Client: My target is an Fe2+ or Zn2+ uptake regulation protein from Sphingomonas: MARRRAGALAERIVALLAQAPGPLGGLELVERLRDGGDPAAPSLVFRALRQLVDAGKVQKLLLARGYLLRDGDQPLYLHCRHCGAILVAPGEAVRAAVEAAAGRAGFRTHRIFAELPGCCADCARKRDRRGPVP

The starting design is a 63-residue minibinder: MSPIQFKKVRSEKSGKLYTVGWFRFKGLLYVLIFHKNGDVAIAVTLNGEKEAIEEVEELAKEL

Here is the predicted structure of the unmutated complex.
Amino acid sequence: MARRRAGALAERIVALLAQAPGPLGGLELVERLRDGGDPAAPSLVFRALRQLVDAGKVQKLLLARGYLLRDGDQPLYLHCRHCGAILVAPGEAVRAAVEAAAGRAGFRTHRIFAELPGCCADCARKRDRRGPVP
Amino acid sequence: MSPIQFKKVRSEKSGKLYTVGWFRFKGLLYVLIFHKNGDVAIAVTLNGEKEAIEEVEELAKEL
Repeated sequence: MARRRAGALAERIVALLAQAPGPLGGLELVERLRDGGDPAAPSLVFRALRQLVDAGKVQKLLLARGYLLRDGDQPLYLHCRHCGAILVAPGEAVRAAVEAAAGRAGFRTHRIFAELPGCCADCARKRDRRGPVP
Repeated sequence: MSPIQFKKVRSEKSGKLYTVGWFRFKGLLYVLIFHKNGDVAIAVTLNGEKEAIEEVEELAKEL
């Protein structure tokens, strides 16, 4: 494939992620590209996603099993395990702790992708009849 | 801050070998997946250490 076609695929993926209300899976992206009249083989889509993640433009969420545009330098992604909602918070304290721990073991971190499982306010409100956790 | 511990996990999906790690700091358990390029994916939890490590191992097996 020519480099111009690979760059165009990456641009299409970024556009789809920018328009989506939440993370999209790799297969969802393949389907949306096909439905939008610009199909690409799944292997090419996953390669482009890897390149976008490596470039820091896209964030892969492991718990949410999807991709979204990276929001900020060191975001913390809060994943509600009940409803699937994704919220973004500042991640500086988490990053610093990881860098300190890894650095003491001689490991140099490059980028930190932080996800914190929990319960969003709406789900917590529905569950508050159990009272505060002791 | 506790010393970081490491374990290697082979992904059942990709066949790739991942290093997972964990440490405690200020009452939280940090559980980490290390990528060769220096990128780190983390989860932070109040769960017991065994349960949290098992969860991240299962996640790594799917990568």

How does it sit?

Consultant: Every structure and outcome here is computed, not measured. The binder's fourth strand forms backbone hydrogen bonds along target residues His110 to Glu115, while hydrophobic side chains from its sheet cover the target helix bearing Val94, Ala97, Val98 and Ala101.

Client: How would binding shift with binder Leu32 to Glu?

Consultant: It is predicted to weaken. Leu32, in the third strand, rests against target Val98. The variant has no reliable pose, but burying a charge there is probably costly.

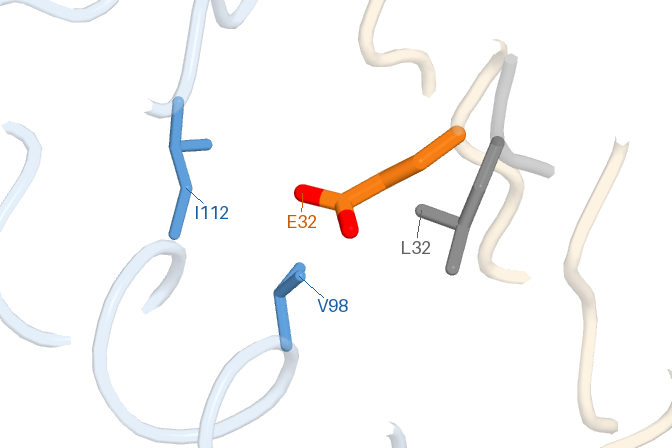
Leu32 to Glu on the earlier pose, near target Val98 and Ile112, with the old side chain gray, the new orange and target residues blue. Dashes in these pictures mark polar contacts in a single prediction; a bond that most other predictions lack is treated as absent in the text.

Client: What is the impact of Phe34 to Arg?

Consultant: Predicted binding strength decreases. Phe34, on the same strand, meets target Phe107. Arginine's placement is uncertain, but it may replace that aromatic contact poorly.

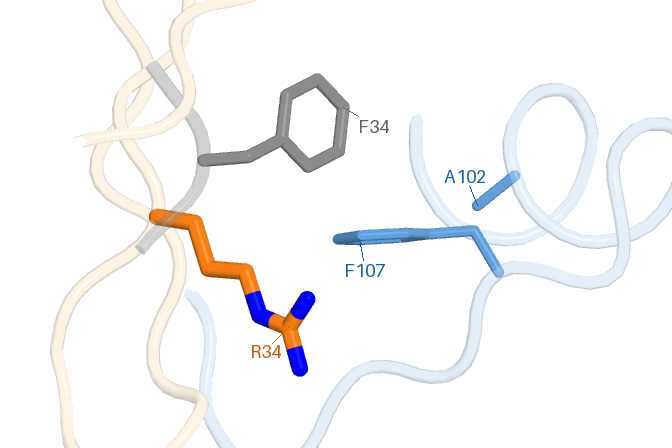
Phe34 to Arg, near target Ala102 and Phe107.

Client: Ile42 to His: tighter, looser or the same?

Consultant: About the same, as modelled. This fourth-strand position loses target Val98 and Ile112 but keeps Val94, Ala114 and its backbone bonds to Phe113 and Glu115. Those bonds may matter more than the side chain.

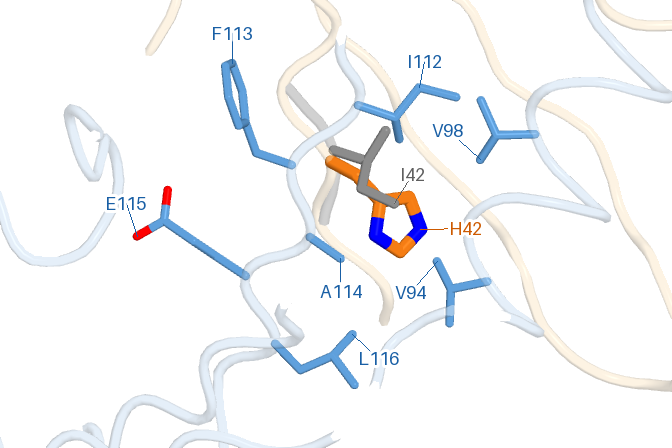
Ile42 to His, near target Val94, Val98 and Ala114.

Client: What would Val40 to Leu with Val44 to Ile do?

Consultant: Binding is expected to weaken. These fourth-strand valines touch target Thr109 and Leu116, respectively. Larger residues might crowd the paired strands, but the pose is unresolved and neither mutation is isolated.

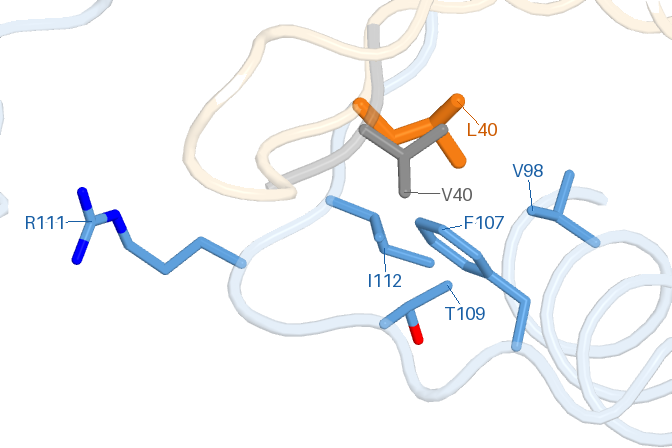
Val40 to Leu, near target Phe107, Thr109 and Ile112.

Client: How does Phe6 to Ile affect binding strength?

Consultant: It is predicted to be essentially unaffected. Phe6, in the first strand, lies against target Ala105. Its ring seems dispensable, though isoleucine cannot be placed confidently.

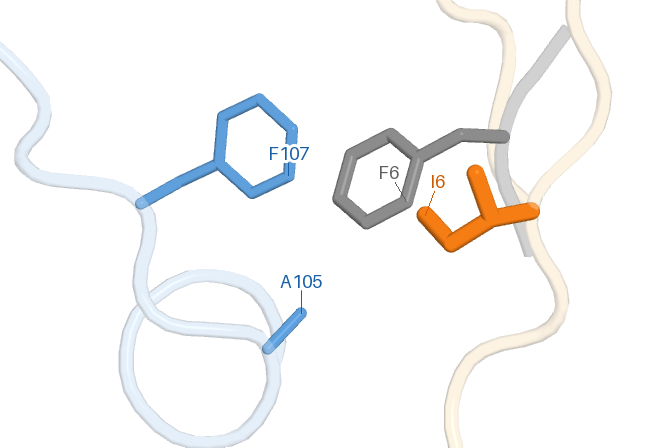
Phe6 to Ile, near target Ala105 and Phe107.

Client: Your verdict on Leu32 to Glu with Ile42 to Pro?

Consultant: Looser, by prediction, with no dependable pose. Glu32 is already unfavorable alone. Proline lacks the amide hydrogen used in strand pairing, so it could add to the harm.

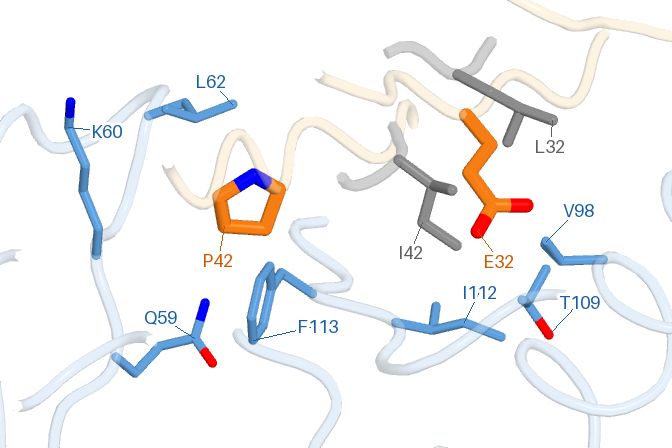
Leu32 to Glu and Ile42 to Pro on the earlier pose, near target Val98, Ile112 and Phe113.

Client: How would binding respond to Phe23 to Tyr with Glu62 to Asp?

Consultant: It is predicted to weaken. Phe23, in the second strand, covers target Ala97, Val98 and Ala101, while Glu62, in the binder's helix, forms a salt bridge with target Arg65. A buried hydroxyl or a shorter acid could each hurt, but the new contacts are unclear.

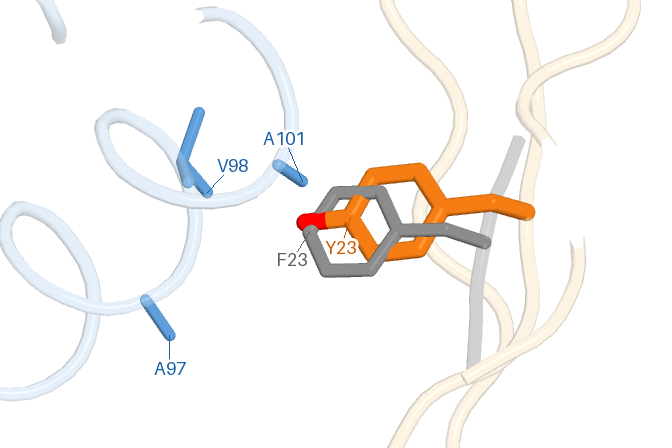
Phe23 to Tyr, near target Ala97, Val98 and Ala101.

Client: What is the effect of Ile4 to Trp with Ala41 to Ile?

Consultant: Computed binding strength decreases. Ile4, in a loop, touches target Ala101, and Ala41, in the fourth strand, touches target Leu62. Either replacement may be too bulky, though no trustworthy pose shows this.

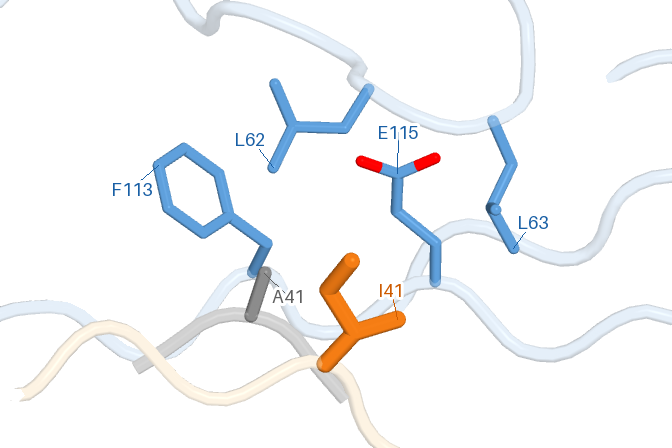
Ala41 to Ile, near target Leu62 and Phe113.

Client: Tyr30 to Lys with Asp39 to Gln: tighter, looser or unchanged?

Consultant: Looser, as predicted. Tyr30, in the third strand, covers target Val94 and Ala97, and Asp39, in the fourth, pairs with target Arg111. Losing either the ring or the negative charge could explain it, but the new arrangement is uncertain.

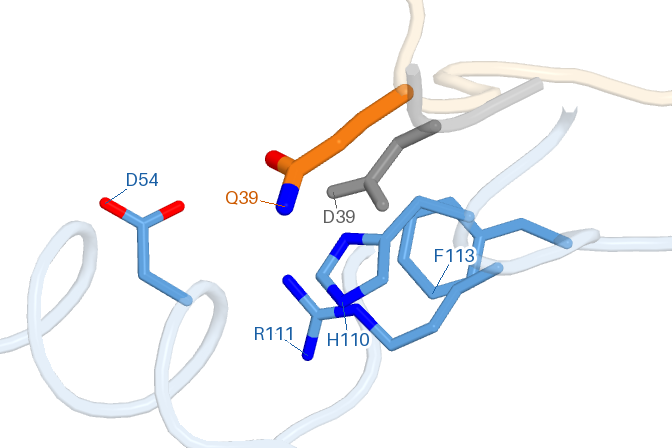
Asp39 to Gln on the earlier pose, near target Asp54, Arg111 and Phe113.

Client: Would Gly38 to Lys shift binding?

Consultant: It is not expected to, so the start remains the best design so far. Gly38, in the fourth strand, bonds to the backbone of target His110, whereas lysine finds no lasting partner. The pose shifts, and binder Val40 trades its backbone bond to target Arg111 for packing against Leu62 and Phe113, which may compensate.

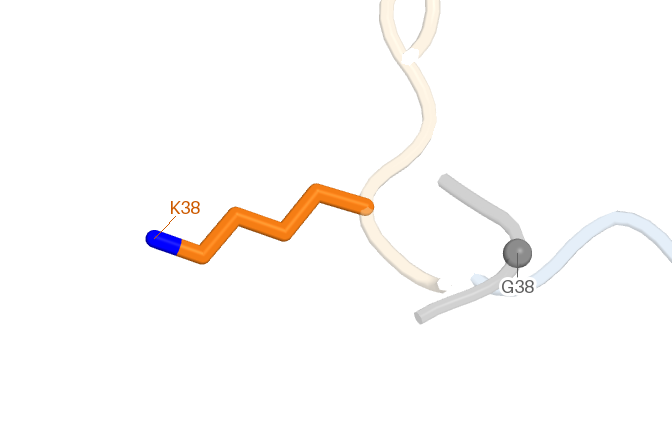
Gly38 to Lys, with the old binder laid onto the new pose.

Client: What is the impact of Ile42 to Ala with Ala43 to Phe?

Consultant: Predicted binding strength increases greatly, making this the best design so far. Ala42 keeps the backbone bonds and the contact with target Ala114. Next door, Ala43 only grazes target Glu115, whereas Phe43 lies against Leu62, Leu63 and Glu115. Covering those target leucines plausibly helps, although neither mutation is tried alone. Binder Phe34 also gains target Ala102, while the salt bridge to target Arg65 goes. Both mutations carry forward.

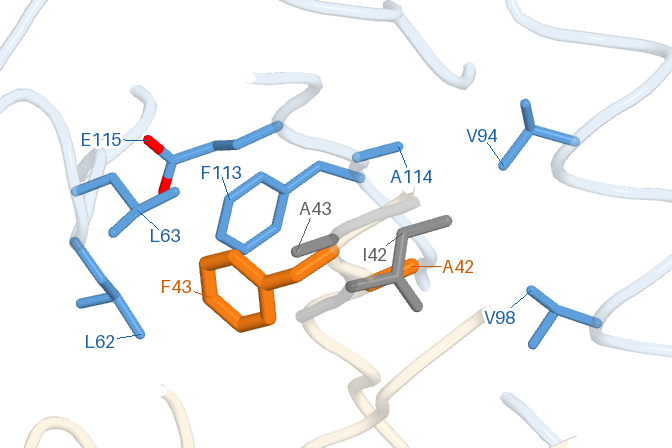
Ile42 to Ala and Ala43 to Phe, near target Leu62, Leu63, Ala114 and Glu115.

Client: Your verdict on adding Phe23 to Trp?

Consultant: Far looser, by prediction. Phenylalanine lies against the target helix at Ala97, Val98 and Ala101. The larger ring probably does not fit, though no clear pose emerges.

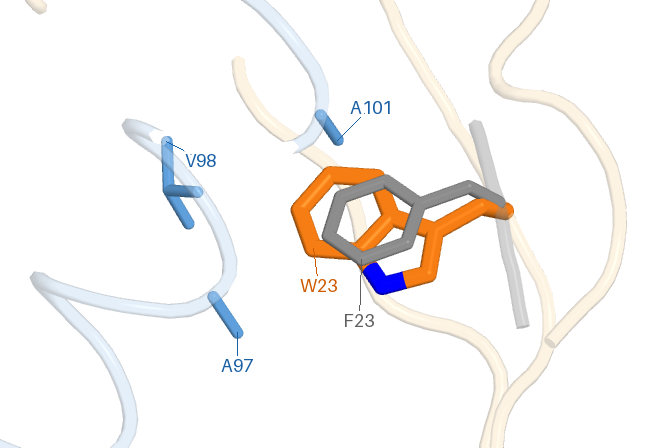
Phe23 to Trp on the earlier pose, near target Ala97, Val98 and Ala101.

Client: How would binding change with Phe23 to Tyr and Asn37 to Gln?

Consultant: It is predicted to weaken sharply. Tyr23 hydrogen-bonds to the backbone of target Ala97 but loses Val98, and binder Met1 and Tyr30 also give up contacts with that helix. Binder loop residue 37 only brushes target His110 either way. I suspect the hydroxyl disturbs the helix packing, but tyrosine is never tried alone.

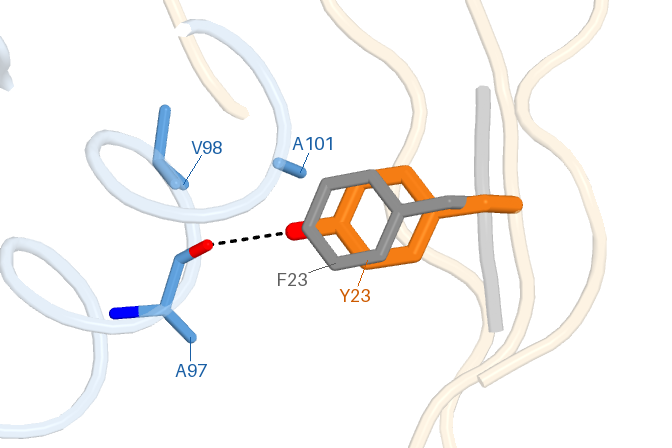
Phe23 to Tyr, near target Ala97, Val98 and Ala101.

Client: What does Thr45 to Tyr do to binding strength?

Consultant: It is predicted to increase. Thr45, in the fourth strand, has no stable target contact, while tyrosine reaches target Pro117. Aromatic rings pack well against proline, which may outweigh binder Asp39 losing its salt bridge to target Arg111. Tyr45 joins the best design so far.

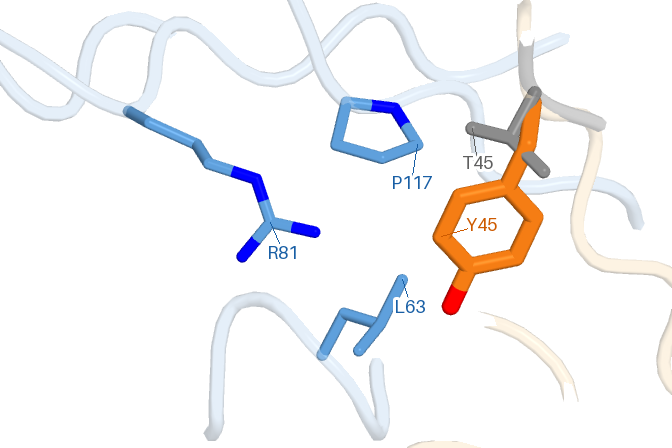
Thr45 to Tyr, near target Leu63, Arg81 and Pro117.

Client: Ala41 to Asn: tighter, looser or the same?

Consultant: Tighter, as modelled, so it carries forward too. Ala41 now touches target Phe113. Asparagine instead meets target Leu62 and hydrogen-bonds to the backbone of Lys60, suggesting that a compact polar group suits this spot. Binder Asp39 also gains a salt bridge with target Arg70, though binder Val40 loses target Ile112.

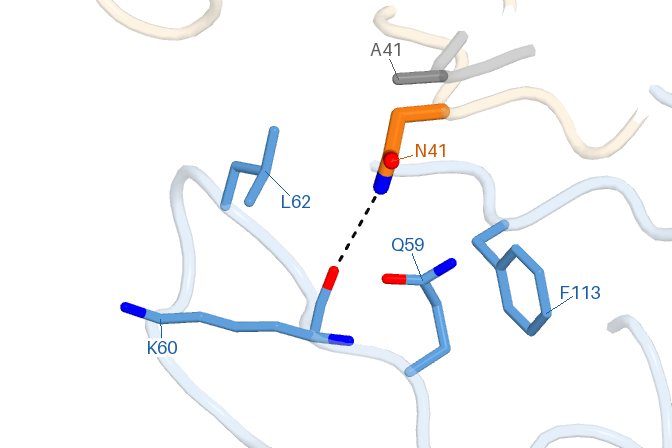
Ala41 to Asn, near target Lys60, Leu62 and Phe113.

Client: How would binding shift with Phe6 to Asp?

Consultant: It is expected to stay about level, and the mutation is not kept. Phe6 here touches target Ala105 and Phe107, while aspartate holds neither, and binder Ile4 picks up target Ala101. As with isoleucine, losing the ring seems to cost little.

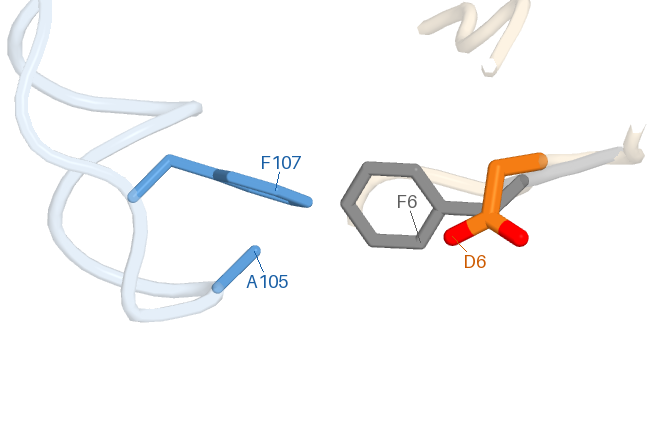
Phe6 to Asp, near target Ala105 and Phe107.

Client: Which design is best overall?

Consultant: The one combining Ala41 to Asn, Ile42 to Ala, Ala43 to Phe and Thr45 to Tyr. Its interface is confidently modelled, and it is predicted to bind far better than the start: MSPIQFKKVRSEKSGKLYTVGWFRFKGLLYVLIFHKNGDVNAFVYLNGEKEAIEEVEELAKEL

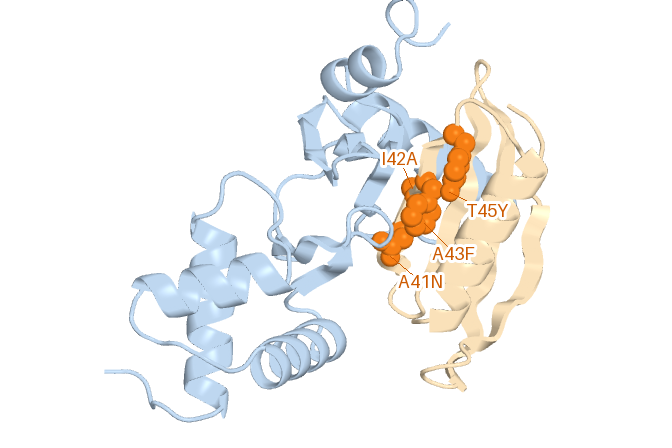
The final complex, with the target pale blue, the binder pale orange and side chains that differ from the start as orange spheres.

Client: So what does this target want from a binder?

Consultant: The predictions favor a strand paired along target His110 to Glu115, carrying Asn41 to bond with the backbone of target Lys60, a small Ala42 together with an aromatic Phe43 over target Leu62 and Leu63, and Tyr45 against target Pro117. They also favor keeping binder Phe23, Leu32 and Phe34 as a hydrophobic face for the target helix and Phe107. Binder position 6 appears tolerant.

They disfavor Glu32, Arg34 and especially Trp23 in the binder. On the less certain evidence of paired mutations, they also argue against Tyr23, proline in the pairing strand, and enlarging Val40 and Val44 together.